# Binder replacements against a SiaC family protein

The binder covers a surface of target helices and neighbouring loops, where leucines and isoleucines lie among serines and glutamates. The target is a SiaC family regulatory phosphoprotein domain-containing protein from the Bacteroidota/Chlorobiota group, and the binder is a 68-residue minibinder with two helices. All structures and binding changes here are computed predictions, not measurements.

Target: MYPEPIIIEPASKTPEIIFDKENNIFQIRGRSITENAFEYYEPVKYWLTEYLKNPNKQTKLVLNFDYLNSSSLIQISHIIALLEKSFKKGANILLVWQYEEGDELIENTGIELNLISHIPFVTEIFKNEDFEKFDFDF

Starting binder: NDYSNFSKEELEAFKKRYTEEAKKALDILNELSKELDEAGDDDEELKAMIKALRVIISVYVKQVEKIN

Co-folded model of the target and the binder:
């Protein structure tokens, strides 16, 4: 099925990505602290551009970051803009921003992005034992 | 984030990192604002990126203020 899934395993500075049209899975999960965010996210944005030419009946994008640097947030904002363009054309889009309880940096980032977004957008608390540890060791 | 249980050295490291991120976002914001002015038109993608950079700056500045 076109486009074929893009699945990127997590690494030390980059998140896990699963974009799969056939199974209707769209998620980015983990930490994004690469200083080369443009190159990392470029194929993800390309995939999304192709997918949004003929999106599924509903697209639910789950964003679950435990760390997010400025260069990565710029790329995430670009992804949101792509979704917003599709939403304005009638696509059924939902963005789910997950944050760990007490992580005000990630929580507030989601709140501020929601305020400027024109797509359906919810924030919710997430608890995951694999990603529970909050670590300021950058 | 709750900063009450961190050492002075850890707090200074957090402030430095957040300040650096805000500064990066501000530098990019200034460059894109000049680009938008020179393009002279309704580049909606560029406008969206500028809005996002203001969010980034605000979020990091608020965290630095909480540490101070």
């Amino acid at each position: 099925m076109y486009p074929e899934p893009i699945i990127i395993e997590p690494a030390s500075k980059t998140p896990e990505i699963i974009f799969d049209k056939e199974n209707n899975i769209f998620q980015i999960r983990g930490r994004s602290i690469t200083e080369n965010a443009f190159e990392y996210y470029e194929p993800v944005k390309y995939w999304l551009t192709e997918y949004l030419k003929n999106p599924n009946k509903q697209t639910k994008l789950v964003l679950n970051f435990d760390y997010l640097n400025s260069s990565s947030l710029i790329q995430i904002s670009h992804i949101i803009a792509l979704l917003e363009k599709s939403f304005k054309k009638g696509a059924n889009i939902l963005l789910v921003w997950q944050y760990e309880e007490g992580d005000e940096l990630i929580e507030n980032t989601g709140i501020e992005l929601n305020l400027i977004s024109h797509i359906p957008f919810v924030t919710e608390i997430f608890k995951n034992e694999d990603f529970e540890k909050f670590d300021f060791d950058f | 984030n709750d900063y009450s249980n961190f050492s002075k050295e850890e707090l200074e490291a957090f402030k430095k990192r957040y300040t650096e991120e805000a500064k990066k976002a501000l530098d990019i914001l200034n460059e894109l604002s000049k680009e938008l002015d020179e393009a002279g038109d309704d580049d909606e993608e560029l406008k969206a990126m500028i809005k996002a950079l203001r969010v980034i700056i605000s979020v990091y500045v608020k965290q630095v203020e909480k540490i101070n």

Each round makes replacements in the running best, initially the starting binder, and is compared with it.

## Val59 to Ile

What does an extra carbon do in the binder's second helix?

The replacement is predicted to be helpful and is kept. Valine rests against target Leu105 and Asn108, whereas isoleucine meets Thr109 and Glu112. Binder Val55 and Ile56 also gain hydrophobic contacts, suggesting that the helix seats more snugly.

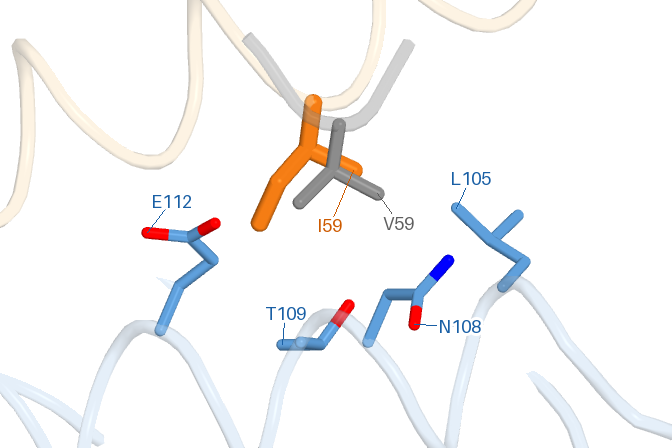
Val59 to Ile near target Leu105, Asn108, Thr109 and Glu112, with the old side chain gray, the new one orange and target residues blue. Dashes in these pictures mark polar contacts in a single prediction; the discussion ignores those that don't recur across predictions.

## Met49 to Trp

How does a large aromatic fare earlier in that helix?

It is predicted to bind worse and is dropped. Methionine lies against target His78; tryptophan reaches Ser77, Leu113 and Ile116 instead. Binder Val55 loses target Ile116 and binder Glu45 its salt bridge to target Lys85, so the ring may gain contacts at its neighbours' expense.

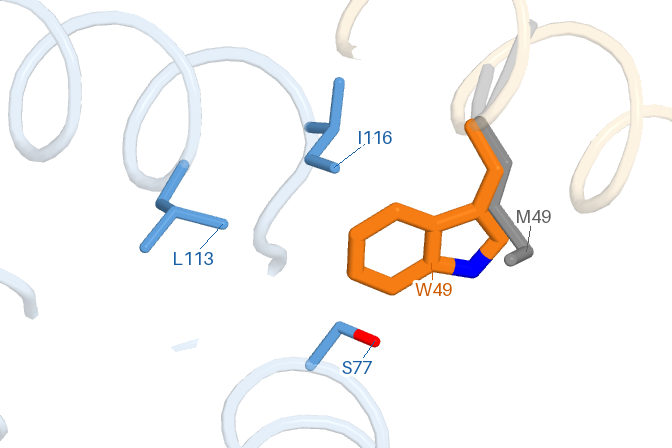
Met49 to Trp near target Ser77, Leu113 and Ile116, with the old binder overlaid on the new pose.

## Glu21 to Asp, Leu32 to Tyr, Tyr60 to Phe

What follows from changing both helices together?

The design comes out far ahead in the prediction and becomes the running best. In the first helix, the shorter Asp21 keeps hydrogen bonding to target Ser70, adds a bond to Tyr67 and escapes the nearby like charge of Glu35. Binder Tyr32 grazes target His78, where leucine had no steady contact. Phe60 gives up a hydrogen bond to the target's Leu68 backbone but nestles against Asn69, Ser70 and Leu73. Less repulsion and closer packing are plausible causes, but no replacement is isolated.

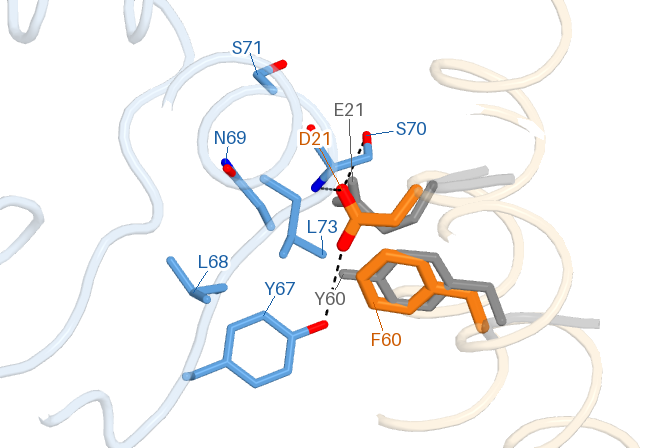
Glu21 to Asp and Tyr60 to Phe beside target Tyr67, Asn69, Ser70 and Leu73.

## Lys51 to Met, Gln63 to Leu

What if two polar side chains in the second helix turn hydrophobic?

Predicted binding is much worse, and neither stays. Met51 extends lysine's contact with target Ile116 to Ser77, Ile80 and Leu113, while Leu63 loses glutamine's contact with target Leu105. The binder also adopts a different pose, so the added contacts may come at the cost of the original fit.

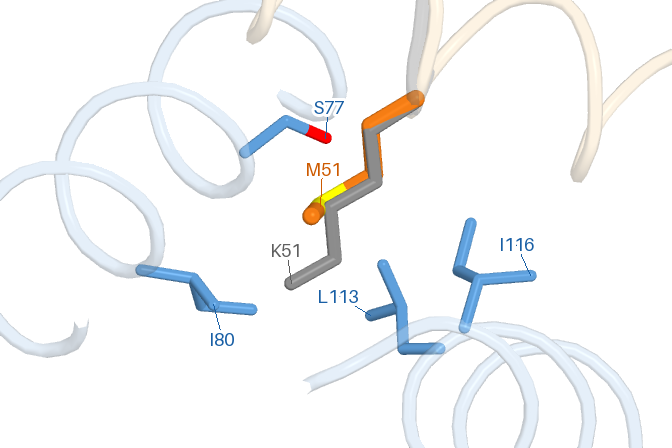
Lys51 to Met near target Ser77, Ile80, Leu113 and Ile116, with the old binder overlaid on the new pose.

## Ala52 to Leu, Leu53 to Gln

How do these adjacent second-helix replacements fare?

They come out behind in the prediction and are discarded. Leu52, like alanine, only brushes target Ser77 and Ile116, and polar Gln53 weakens leucine's contact with target Ile74. Binder Asp21 also loses a hydrogen bond to target Ser70. The extra bulk seems to buy little, though either replacement could be responsible.

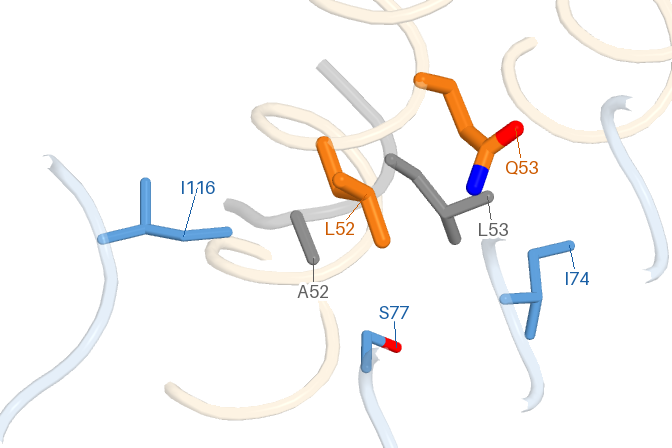
Ala52 to Leu and Leu53 to Gln near target Ile74, Ser77 and Ile116.

## Val55 to His

What does a polar ring do midway along the second helix?

It is predicted to be harmful, so valine stays. Histidine retains contact with target Glu112 and Ile116, adds Leu115 and hydrogen bonds to Glu112, but the bridge from binder Glu45 to target Lys85 disappears. A compact nonpolar residue may suit this partly hydrophobic patch better.

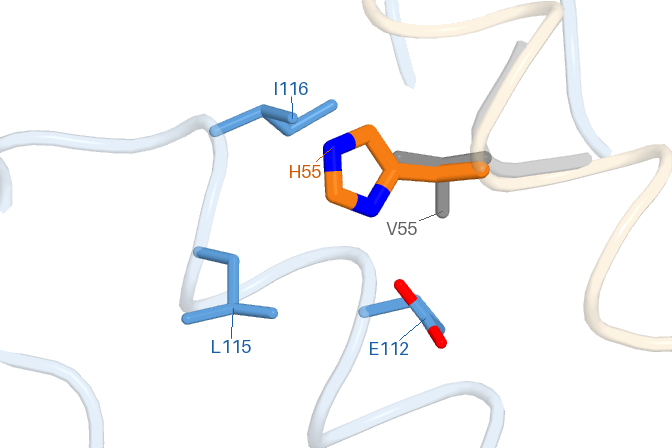
Val55 to His beside target Glu112, Leu115 and Ile116.

## Tyr18 to Phe, Ser58 to Gly, Lys66 to Leu

What happens when three helical positions lose their polar groups?

The set is predicted to be harmless but brings no gain and is not kept. Phe18 touches target Tyr67 and Leu105 as tyrosine does, and binder position 58 has no steady contact either way. Leu66 forfeits a salt bridge to target Glu104, which therefore seems dispensable.

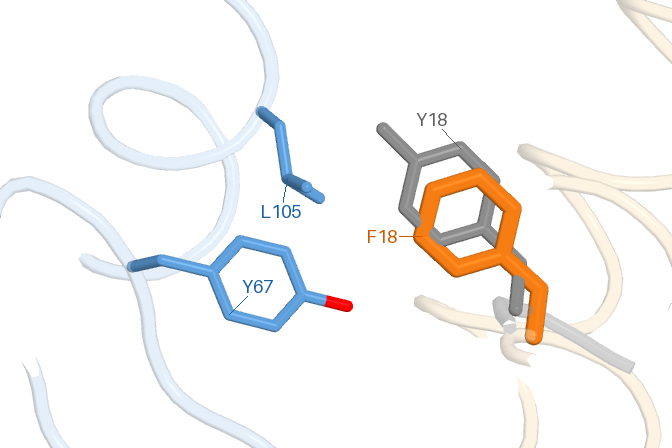
Tyr18 to Phe beside target Tyr67 and Leu105.

## Lys24 to Gln, Glu45 to Leu, Gln63 to Leu

How does the design respond when two charges and an amide are replaced across its helices?

It falls far behind in the prediction and is set aside. Gln24 trades a salt bridge with target Glu35 for a hydrogen bond to Ser70. Leu45 trades one with target Lys85 for contact with His78 and Ala81. Leu63 still touches target Leu105, but binder Asn1 loses its bonds to the target's Glu104 and Leu105 backbone. Lost polar contacts may contribute; Leu63, shared with the fourth round, is another suspect.

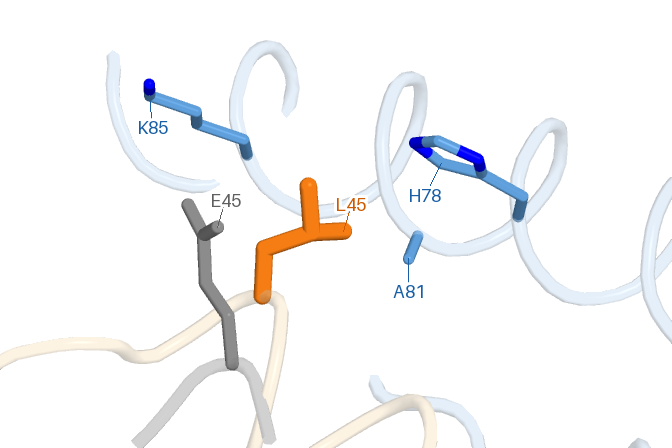
Glu45 to Leu near target His78, Ala81 and Lys85.

## Asn1 to Met, Arg17 to Val

What about the N-terminal loop and the first helix?

This pair is predicted to bind much worse and is dropped. Asparagine hydrogen bonds to the backbone of target Glu104 and Leu105; methionine lacks the amide and merely skims them. Binder position 17 hardly touches target Tyr67 in either form, making the lost bonds the likelier, though unproven, cause.

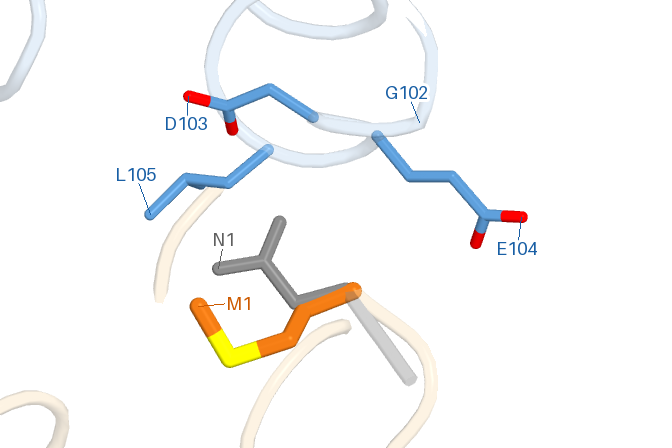
Asn1 to Met near target Gly102, Asp103, Glu104 and Leu105.

## Asp2 to Gln, Ile28 to Val

What comes of an amide in that loop and a smaller side chain in the first helix?

The pair is predicted to bind better, and both are carried forward. Aspartate has no steady contact, but Gln2 takes over from binder Asn1 in bonding to the target's Glu104 and Leu105 backbone. Val28 keeps isoleucine's contact with target Ile74, and binder Tyr32 gains a hydrogen bond to target His78. Removing a negative charge near an acidic stretch may help, but the credit cannot be divided.

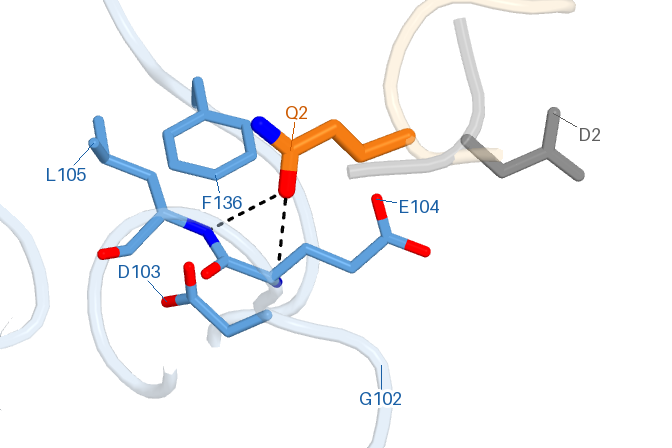
Asp2 to Gln near target Asp103, Glu104 and Leu105.

## Met49 to Trp, Ser58 to Gly

How do these second-helix replacements behave together?

They are predicted to be harmful and are not kept. Tryptophan adds target Ala81 to methionine's contacts with Ser77 and His78, while Gly58, like serine, has no steady partner. Binder Tyr32 loses its bond to target His78 and binder Glu45 its bridge to target Lys85, perhaps because the ring crowds that area.

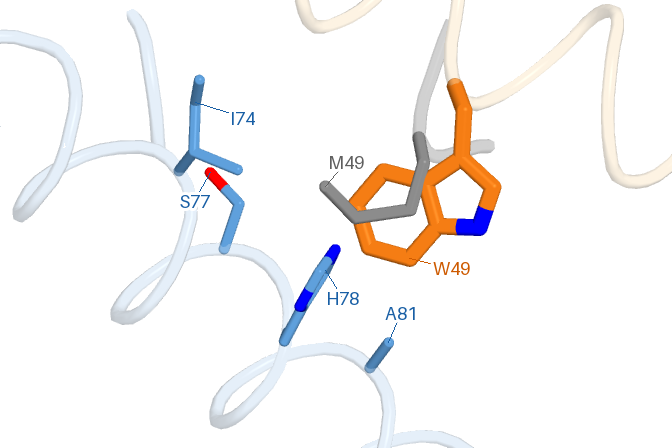
Met49 to Trp beside target Ser77, His78 and Ala81.

## Tyr18 to Leu, Val55 to Arg

What if the first helix loses a ring and the second gains a charge?

The design comes out far behind in the prediction and is discarded. Arg55 keeps valine's contacts, adds target Leu115 and forms a salt bridge with Glu112. Leu18 retains target Tyr67 but loses Leu105, and binder Gln2 and Tyr32 lose their hydrogen bonds. The new bridge apparently cannot offset these losses.

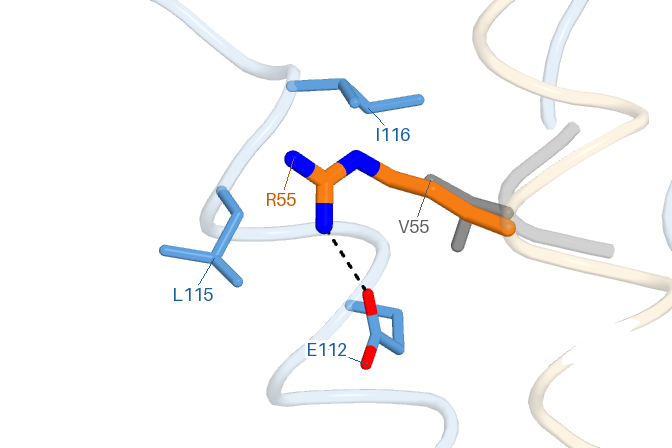
Val55 to Arg beside target Glu112, Leu115 and Ile116.

## Met49 to Trp

What does tryptophan do alone in the current running best?

Predicted binding is much worse, so methionine stays. The ring again adds target Ala81, and again the links from binder Tyr32 and Glu45 to target His78 and Lys85 vanish. Tryptophan thus suffices to disrupt them. The contacts do not explain why the version with Gly58 suffers less.

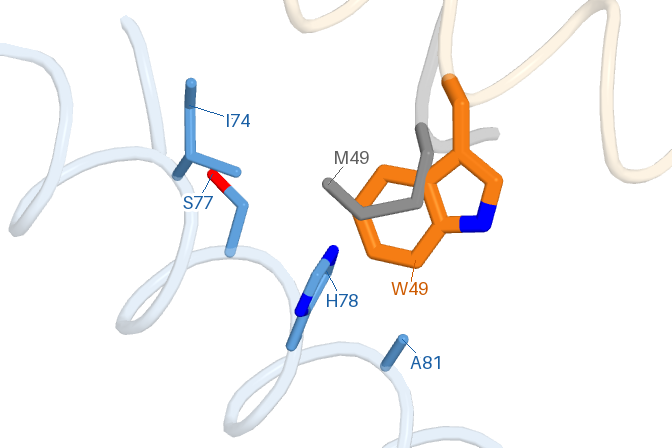
Met49 to Trp near target Ile74, Ser77, His78 and Ala81.

## Lys24 to Asp

What does reversing a charge in the first helix do?

The replacement is predicted to be harmless, with no gain, and lysine stays. The salt bridge to target Glu35 goes, and aspartate only grazes Ser70. That bridge seems to contribute little, so its loss probably does not explain the eighth round.

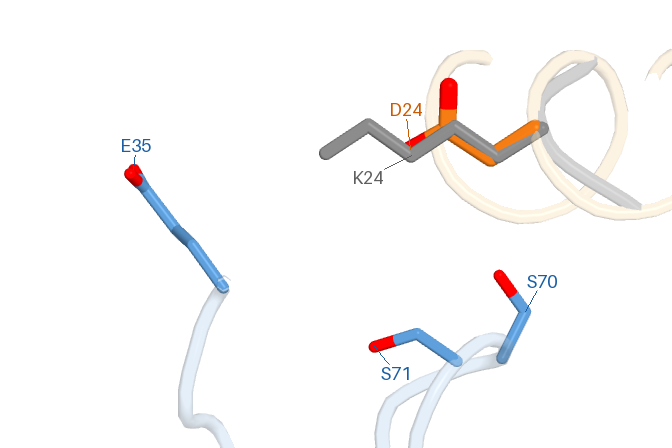
Lys24 to Asp near target Glu35, Ser70 and Ser71.

## Ala52 to Asn, Val55 to Phe, Ile59 to Leu

How does reshaping the middle of the second helix turn out?

The design is predicted to bind much worse and is dropped. In the running best, Ala52 brushes target Ser77 and Ile116, Val55 meets Glu112 and Ile116, and Ile59 meets Thr109 and Glu112. The variant cannot be placed reliably, so its contacts are unknown; poor shape matching is only a guess.

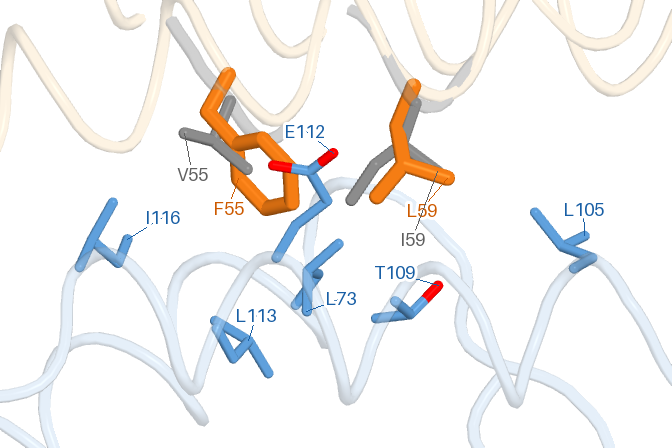
Ile59 to Leu and Val55 to Phe near target Thr109, Glu112 and Ile116.

## Ile56 to Trp

What does a large ring do at the centre of the interface?

It is predicted to be very harmful, and isoleucine stays. Isoleucine sits against target Ser70, Leu73 and Ile74. Tryptophan keeps Leu73, reaches Leu68, Trp97, Thr109 and Leu113, and hydrogen bonds to Ser77. Yet binder Asp21 loses a backbone bond to target Ser70, and binder Tyr32 its bond to target His78, suggesting that the bulk disturbs the surrounding fit.

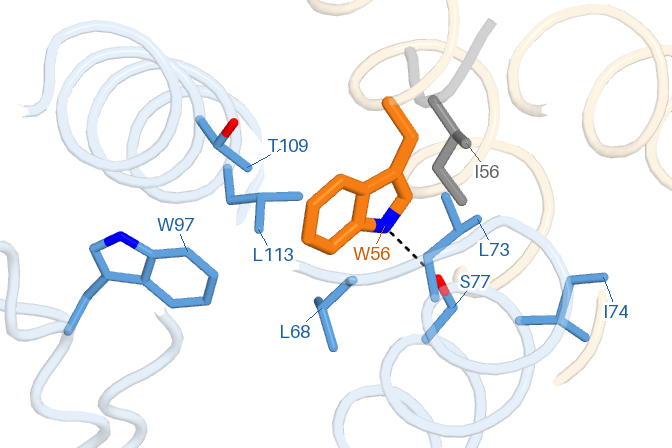
Ile56 to Trp among target Leu68, Leu73, Ser77, Trp97, Thr109 and Leu113.

## Glu45 to Lys, Phe60 to Ile

What follows when the second helix reverses a charge and loses a ring?

The pair lands far behind in the prediction and is discarded. Glu45 pairs with target Lys85 and Phe60 lies against target Asn69 and Ser70, but the variant has no trustworthy placement. Repulsion between lysines or loss of the flat ring could be responsible.

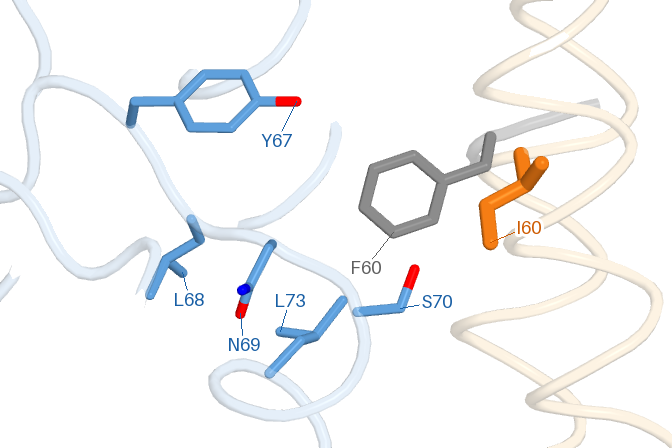
Phe60 to Ile near target Asn69, Ser70 and Leu73.

## Met49 to Trp, Leu53 to Thr

How does tryptophan fare with threonine one helical turn away?

The pair comes out ahead in the prediction and becomes the running best. Trp49 touches target His78 without methionine's Ser77 contact, and Thr53 only brushes target Ile74, which leucine presses against. Binder Glu45 still loses its salt bridge, but binder Tyr32 keeps its bond to target His78. Since tryptophan alone is predicted to harm the same parent, threonine makes the difference, perhaps by leaving the ring room to settle. Threonine alone is untested.

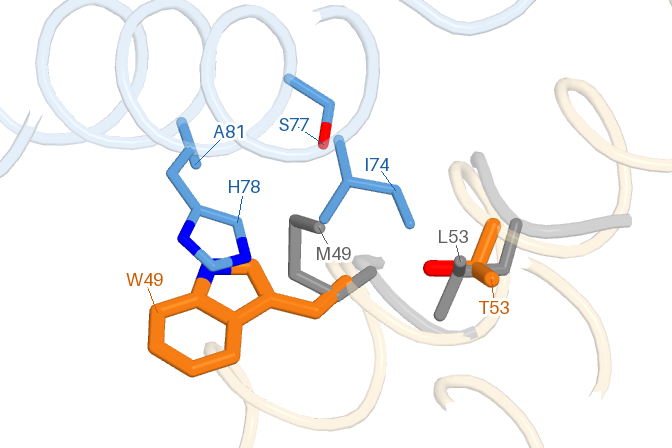
Met49 to Trp and Leu53 to Thr near target Ile74, Ser77, His78 and Ala81.

## The resulting design

This last design is the overall best, with a confidently modelled interface and far better predicted binding than the start. It carries Gln2, Asp21, Val28, Tyr32, Trp49, Thr53, Ile59 and Phe60.

Final binder: NQYSNFSKEELEAFKKRYTEDAKKALDVLNEYSKELDEAGDDDEELKAWIKATRVIISIFVKQVEKIN

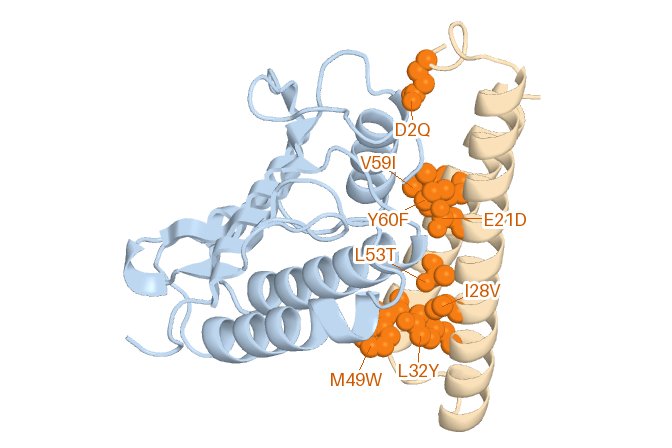
The final complex, with the target pale blue, the binder pale orange and side chains that differ from the start as orange spheres.

## What this target wants

The predictions favor compact, branched hydrophobic residues at binder positions 55, 56 and 59, covering target Leu73, Ile74, Thr109, Glu112 and Ile116. The favored designs also place Asp21 and Phe60 at target Asn69 and Ser70, an aromatic at 18 against target Leu105, and an N-terminal amide on the target's Glu104 and Leu105 backbone. At target His78, they favor a hydrogen bond from binder Tyr32, with Trp49 only when Thr53 accompanies it.

The predictions argue against extra bulk at binder positions 55 and 56, against Trp49 beside Leu53 and, less certainly, against Leu63. Salt bridges from binder positions 24, 45 and 66 appear expendable, and added contacts are not favored when they displace the polar bonds already in place.